# Substitutions in a minibinder against anthranilate phosphoribosyltransferase

The target is an anthranilate phosphoribosyltransferase protein from Nitrososphaerota, possibly a single domain of it.

Target sequence: MTDAYVMLNCELGAEAEIVEKLKELEQVVDVFETIGTHDMLVKLQAENFEKIREIVSWNIQKLDKVRSTATLIKKDN

Starting binder: SPSLSAAGLRAARFRRLRRLAERIREVLPFLLEARRNPDEFADVDLREVSRRIRYYARQYELVQRLLAQ

The two are predicted to dock like this:
Amino acid sequence: MTDAYVMLNCELGAEAEIVEKLKELEQVVDVFETIGTHDMLVKLQAENFEKIREIVSWNIQKLDKVRSTATLIKKDN
Amino acid sequence: SPSLSAAGLRAARFRRLRRLAERIREVLPFLLEARRNPDEFADVDLREVSRRIRYYARQYELVQRLLAQ
């Protein structure tokens, strides 16, 4: 199992909608809104780092009103 | 949802703040490790990692101030 963090910025007012869509993904362990910004910290867990990249590319970065992402994934051995 | 008492709303806010503090304590060492050993991480952008370390350090300070109120 591989952990990753996605730091996500969204459009104003989209937070609840994005949180609900993220929680539909089984690999999303938790979602946290940071204070005073339109940023979220998303914790992912998946089989390997290739699966993490797939989820970020196809299921997170393509969400409507997601403005940017930065993903932190430690490589598998 | 049903109306919440003022005490209930404060308790819910403190729980959210404590959970956020816990996750920042997880992600900051991860970011520091990525800056120190970028070859162990996928597609690391060191400028972005440094910006995020500063961002979450400031978030942690804010969370601690709010928890102290």
């Amino acid at each position: 199992m591989t952990d990753a963090y996605v730091m996500l910025n969204c459009e104003l007012g989209a937070e609840a909608e994005i949180v609900e869509k993220l929680k539909e993904l089984e690999q999303v362990v938790d979602v946290f809104e940071t204070i005073g910004t339109h940023d979220m910290l998303v914790k992912l867990q998946a089989e390997n780092f290739e699966k993490i990249r797939e989820i970020v590319s196809w299921n997170i970065q393509k969400l409507d009103k997601v403005r940017s992402t930065a993903t932190l994934i430690k490589k598998d051995n | 949802s049903p109306s919440l008492s003022a005490a209930g709303l404060r308790a819910a806010r403190f729980r959210r703040l404590r959970r956020l503090a816990e996750r920042i304590r997880e992600v900051l060492p991860f970011l520091l490790e990525a800056r120190r050993n970028p070859d162990e991480f996928a597609d690391v952008d060191l400028r972005e990692v440094s910006r995020r370390i500063r961002y979450y350090a400031r978030q942690y300070e804010l969370v601690q101030r709010l928890l102290a109120q």

Nothing here is measured in a laboratory: the structures and the effects of the substitutions are all computed predictions.

## Round 1: F30Y

F30Y, in the binder's first helix, is predicted to be neutral. Phe30 rests against the target's Tyr5, Leu72 and Lys74. Tyrosine keeps the first two contacts and hydrogen-bonds to the backbone of Asp3 and Lys74, without evident benefit. The starting design remains the template, the best design so far.

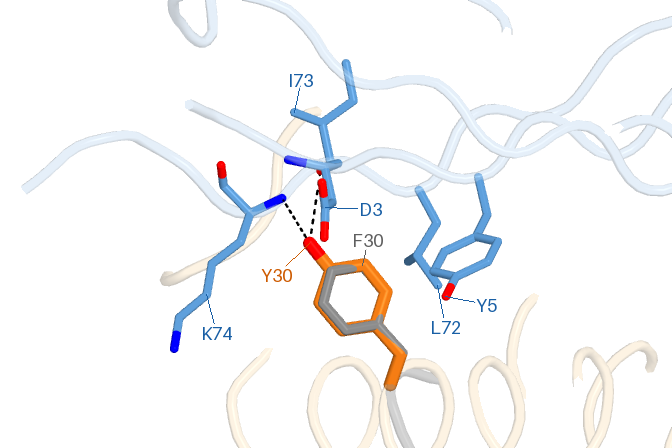
F30Y near target Asp3, Tyr5, Leu72 and Lys74, with the old side chain gray, the new one orange and target residues blue. These views use one predicted model apiece and draw its polar contacts as dashes; the discussion ignores those that don't recur across predictions.

## Round 2: L31R

With L31R, one position along, the modelled interaction gets much weaker. Leu31 lies against target Leu72, whereas the arginine variant cannot be placed reliably. A charge is probably costly on this hydrophobic surface. The template keeps leucine.

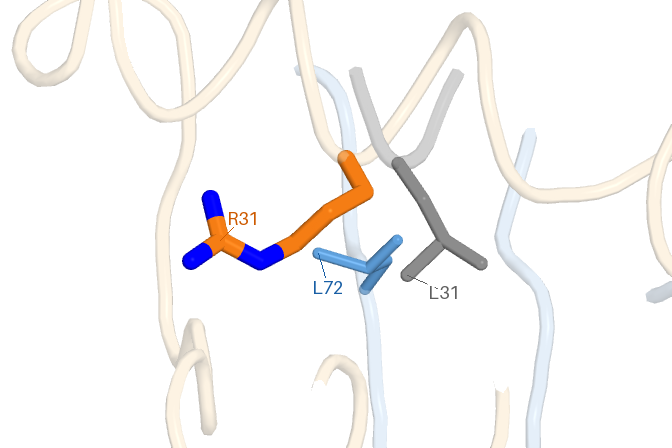
L31R beside target Leu72.

## Round 3: L31F

L31F is predicted to be beneficial. Where leucine touches only Leu72, the ring also reaches the target's Tyr5 and Met7. This broader coverage appears to outweigh a hydrogen bond and a salt bridge lost elsewhere. Phe31 enters the template.

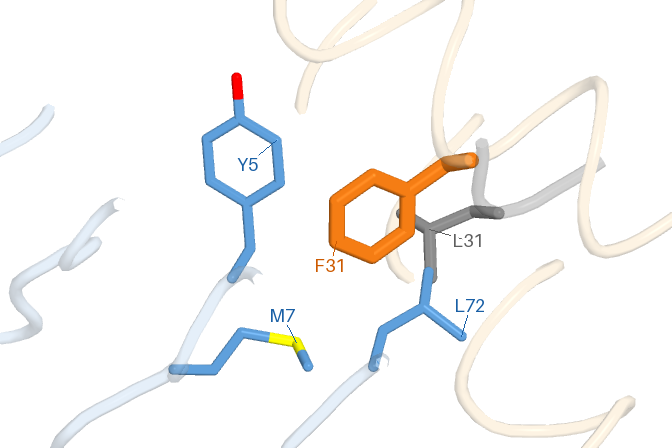
L31F with target Tyr5, Met7 and Leu72.

## Round 4: F30M

F30M makes the modelled interaction far weaker. Phe30 now spans target Asp3, Tyr5, Leu72 and Lys74, but methionine retains only Tyr5. A flexible chain seems a poor replacement for a broad, flat ring, and Phe30 stays.

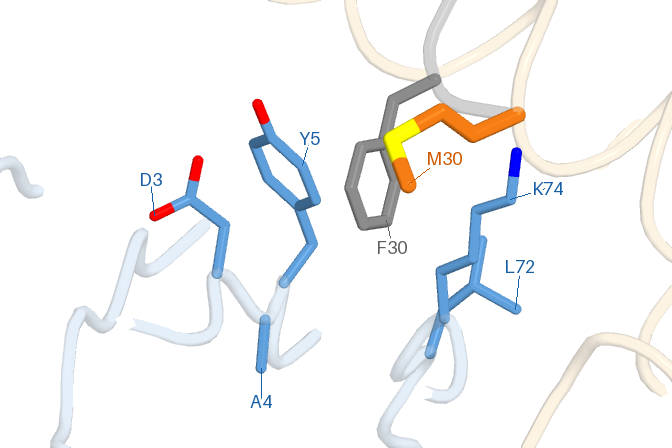
F30M with target Asp3, Tyr5, Leu72 and Lys74.

## Round 5: E22R, A42V, Y55F

Together, E22R in the first helix, A42V in the connecting loop and Y55F in the second helix strengthen the modelled interaction. Position 22 has no stable contact before or after. Val42 preserves alanine's backbone hydrogen bond with target Ile73 and adds packing against Phe49, Ile73 and Lys75. Phe55 gives up a hydrogen bond to target Thr34 but lies against both Thr34 and Thr37. Extra nonpolar contact may explain the gain, though no substitution is isolated. All three are carried forward.

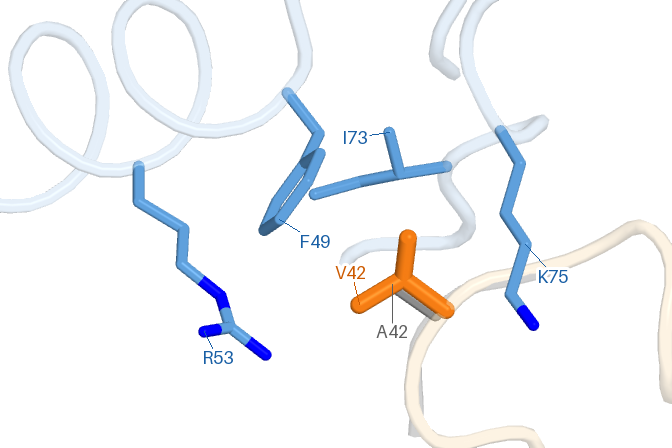
A42V with target Phe49, Arg53, Ile73 and Lys75.

## Round 6: E40L, V42I, D43E, Q59Y

The loop substitutions E40L, V42I and D43E, with Q59Y in the second helix, are predicted to be strongly deleterious. The loop keeps its backbone bonds to target Ile73 and Lys75 and its salt bridge to Arg53. Tyr59 still touches target Ile35, but loses glutamine's hydrogen bond to that residue's backbone and its contact with Thr34. That loss is a plausible cause, unproven among four changes. None is kept.

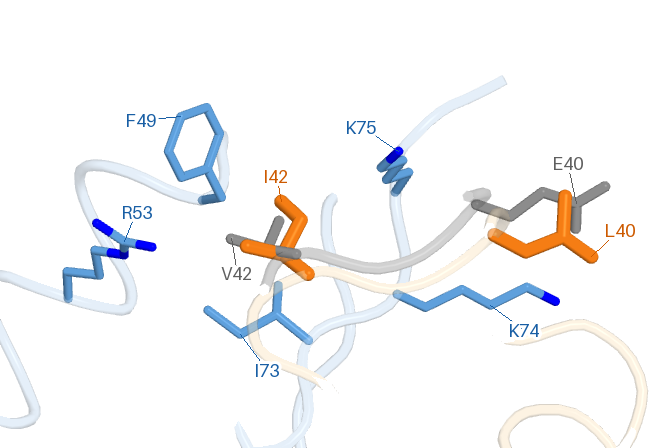
V42I and E40L with target Phe49, Arg53, Ile73, Lys74 and Lys75.

## Round 7: A34L, D43P, L66N

The modelled interaction weakens sharply with A34L in the first helix, D43P in the loop and L66N in the second helix. Leu34 touches target Leu72, as alanine does. Pro43 also meets Leu72 but cannot form aspartate's salt bridge with Arg53, and Asn66 loses a marginal contact with Ile35. The binder shifts, and its Arg23 trades target Asp30 for Glu33. Added bulk or a stiffer loop could be responsible. The template is unchanged.

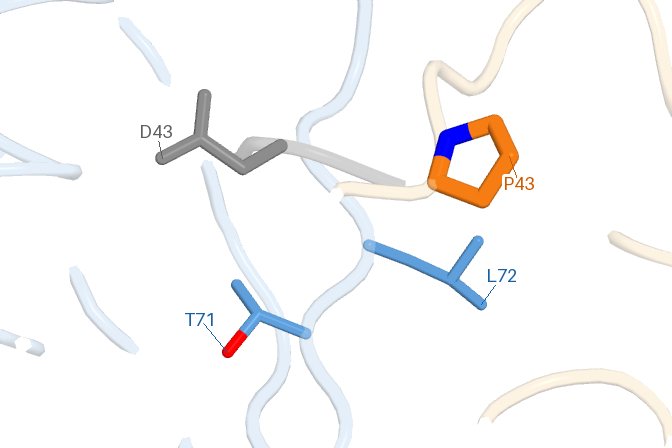
D43P near target Thr71 and Leu72, with the old binder laid onto the new pose.

## Round 8: F41K

F41K, in the loop, is predicted to be highly deleterious. Phe41 covers the target's Leu72, Ile73 and Lys74; lysine leaves all three and touches Phe49 instead. The first helix loses contacts too, suggesting that the ring helps seat more than the loop. Phe41 stays.

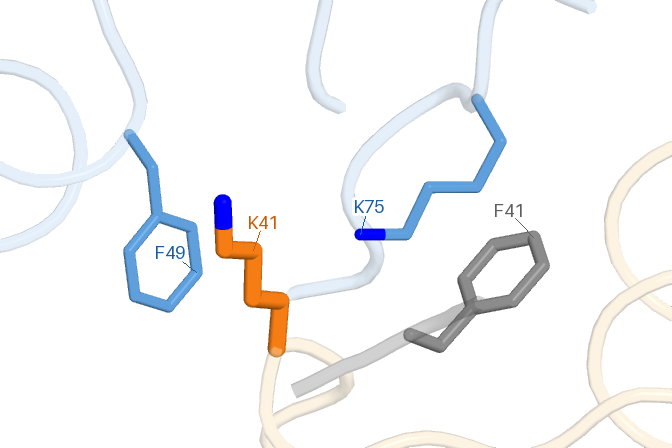
F41K near target Phe49 and Lys75, with the old binder laid onto the new pose.

## Round 9: F30Y, F31M, L62M

Combining F30Y and F31M with L62M in the second helix leaves the modelled interaction much weaker. Tyr30 hydrogen-bonds to the backbone of target Lys74 but no longer leans on it or on Asp3. Met31 loses Tyr5, while Met62 maintains contact with Ile35. Since F30Y alone is neutral in the starting design, losing the ring at 31 is the likelier cause. The set is discarded.

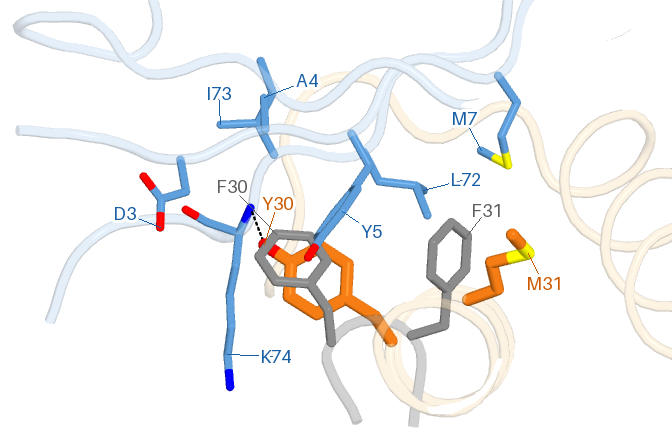
F30Y and F31M with target Asp3, Tyr5, Met7, Leu72 and Lys74.

## Round 10: L20I, F41L, V42I, V49K

L20I, F41L, V42I and V49K, spread over both helices and the loop, are predicted to be severely deleterious. No dependable pose emerges. In the template, Leu20 meets target Phe32 and Ile35, positions 41 and 42 hold the stretch around Ile73, and Val49 grazes Leu72. Removing a ring and putting a charge near Leu72 are both suspects. The template stands.

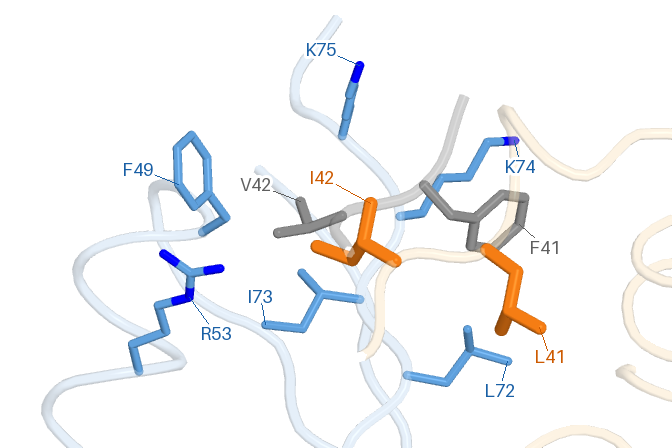
V42I and F41L near target Phe49, Leu72, Ile73 and Lys74, with the variant laid onto the earlier pose.

## Round 11: R19D, I24L, V27A, E40N

With R19D, I24L and V27A in the first helix and E40N in the loop, the modelled interaction gets stronger. Position 19 makes no lasting contact either way. Leu24 reaches target Phe32, which isoleucine does not, while Ala27 keeps Tyr5 but releases Phe32 and Leu41. The binder's Phe31 now touches Leu41, and Asn40 preserves the backbone bond with Lys75. A smaller residue at 27 may let its neighbours fit better, though the effects cannot be separated. All four join the template.

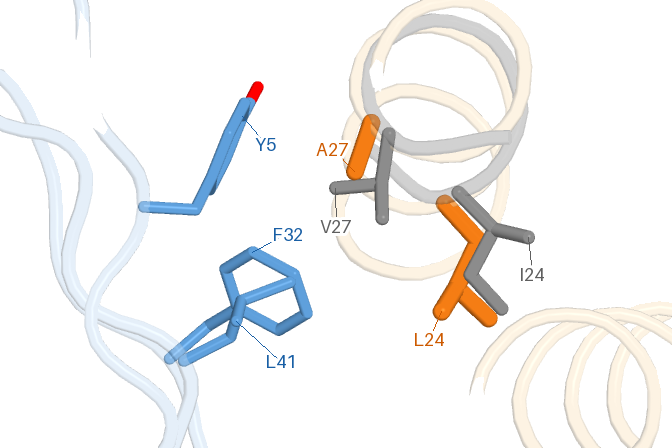
V27A and I24L with target Tyr5, Phe32 and Leu41.

## Round 12: E33Y

E33Y, late in the first helix, greatly weakens the modelled interaction. Glu33 forms a salt bridge with target Lys74, and the tyrosine variant has no reliable placement. Lost charge pairing, the ring's bulk or both could be the reason. Glutamate is retained.

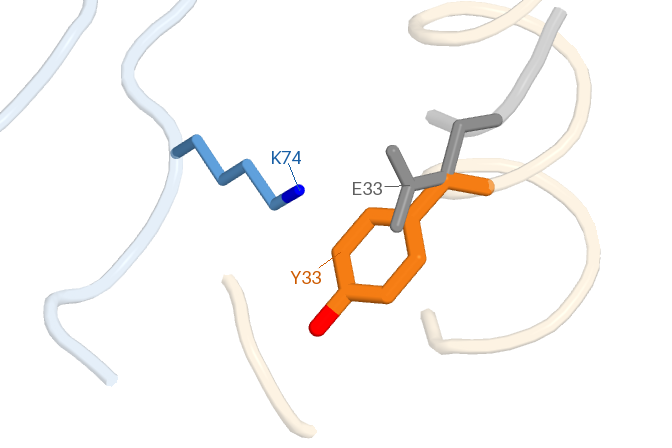
E33Y beside target Lys74, with the variant laid onto the earlier pose.

## Round 13: N40F

The predicted effect of N40F is neutral. Phe40 lies against target Ile73 and Lys74, and the backbone pairing with Lys75 passes from position 40 to the binder's Asp39. Phe41 gains target Phe49 and Arg53 but loses Leu72. The loop seems to exchange one arrangement for a comparable one, and Asn40 stays.

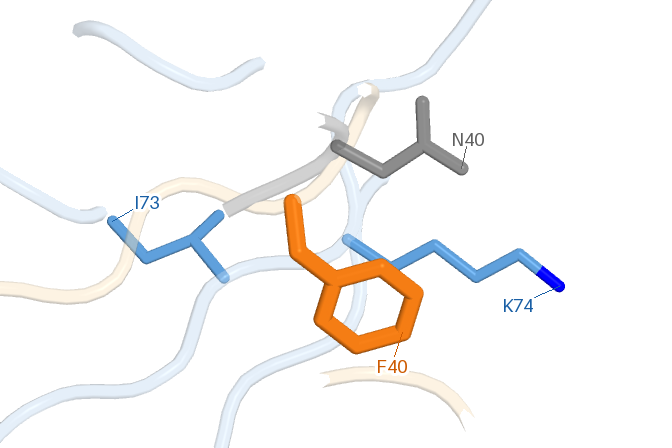
N40F with target Ile73 and Lys74, with the old binder laid onto the new pose.

## Round 14: E26R, N40Q, F41R, L62V

E26R in the first helix, N40Q and F41R in the loop and L62V in the second helix are predicted to be very deleterious together. The original residues brush target Tyr5, bond to Lys75, cover Leu72 through Lys74 and touch Ile35, respectively; the variant has no trustworthy pose. F41R resembles the damaging F41K and is the leading suspect. Nothing is carried forward.

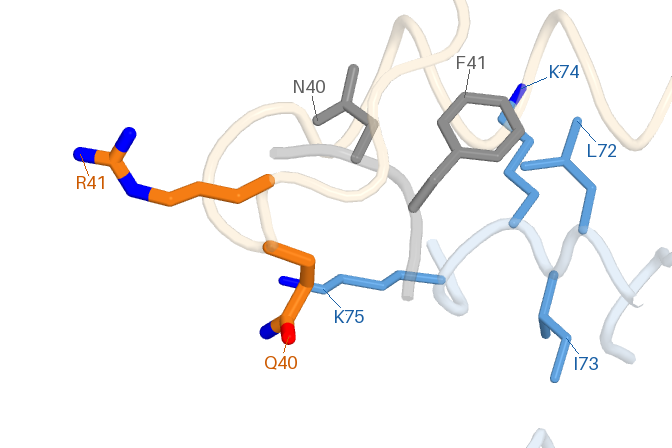
F41R and N40Q near target Leu72, Ile73, Lys74 and Lys75, with the variant laid onto the earlier pose.

## Round 15: V49I

V49I, in the second helix, leaves the modelled interaction about the same. Both side chains touch target Leu72, so the extra carbon finds no new partner, and the binder's Val42 loses contact with target Phe49. The template keeps valine.

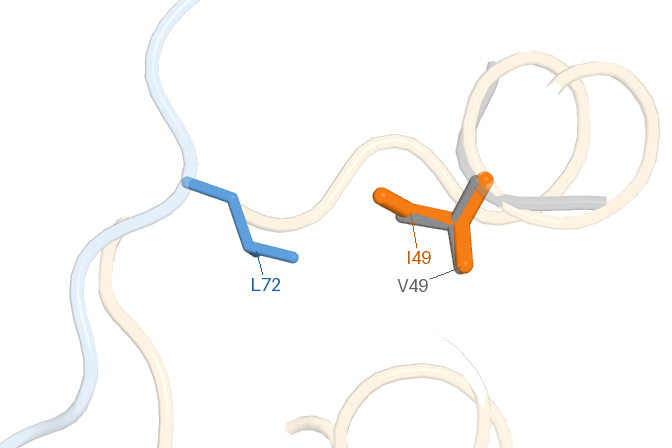
V49I beside target Leu72.

## Round 16: F30A, E33F, V63L

F30A and E33F in the first helix, with V63L in the second, make the modelled interaction far weaker. The resulting pose is uncertain. Alanine removes a ring spanning target Asp3, Ala4, Tyr5, Leu72 and Lys74, and Phe33 cannot form the salt bridge to Lys74; Val63 only skims Ile35. Given F30M and E33Y, either of the first two changes might suffice. The set is dropped.

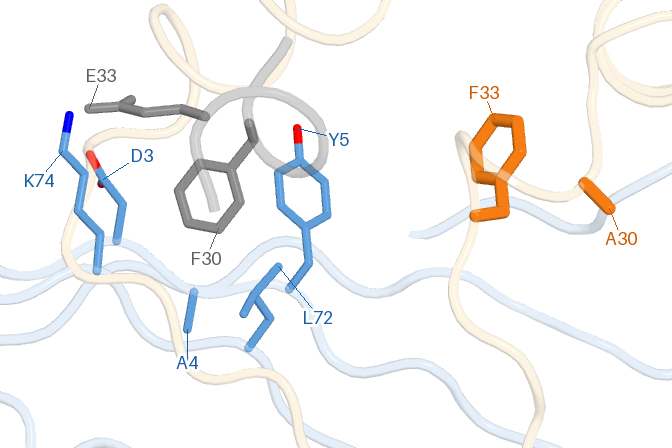
F30A and E33F near target Asp3, Tyr5, Leu72 and Lys74, with the variant laid onto the earlier pose.

## Round 17: E33Q

E33Q is predicted to be neutral. Glutamine replaces the salt bridge to target Lys74 with a hydrogen bond. This suggests that position 33 needs a slender polar partner for the lysine more than a negative charge. The template keeps Glu33.

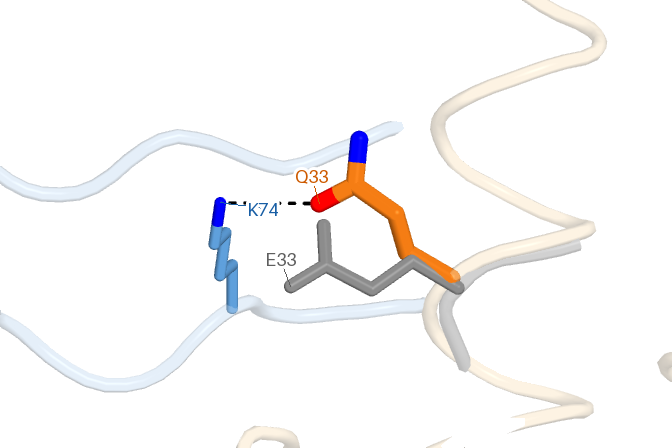
E33Q beside target Lys74.

## What the target wants from a binder

The best design comes from round 11 and carries R19D, E22R, I24L, V27A, L31F, E40N, A42V and Y55F. Its interface is confidently modelled, and its predicted interaction is far stronger than that of the starting design.

Final binder: SPSLSAAGLRAARFRRLRDLARRLREALPFFLEARRNPDNFVDVDLREVSRRIRFYARQYELVQRLLAQ

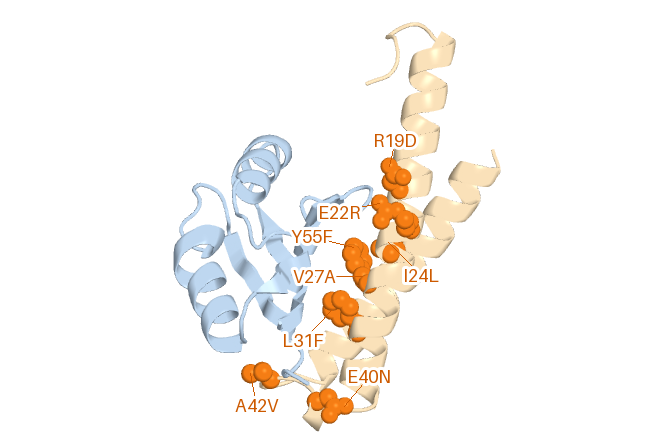
The final complex, with the target pale blue, the binder pale orange and side chains that differ from the start as orange spheres.

The predictions favor aromatic rings at binder positions 30, 31 and 41, covering the target's strand surface around Tyr5, Met7 and Leu72 through Lys74. Single substitutions support each of these, and phenylalanine serves at all three. The loop pairs its backbone with target Ile73 and Lys75, while position 33 suits glutamate or glutamine facing Lys74.

Support is less direct for the binder's Leu20 and Leu24 against target Phe32, a small residue at 27, Val42 against Phe49, and Phe55 against Thr34 and Thr37. The same holds for the polar links from binder Arg23, Asp43 and Gln59 to target Asp30, Arg53 and the Ile35 backbone, respectively. Positions 40 and 49 tolerate some added hydrophobic bulk without a predicted gain.

The predictions argue against positive charges at 31 or 41, replacing the ring at 30 with a flexible or small side chain, and placing a ring at 33.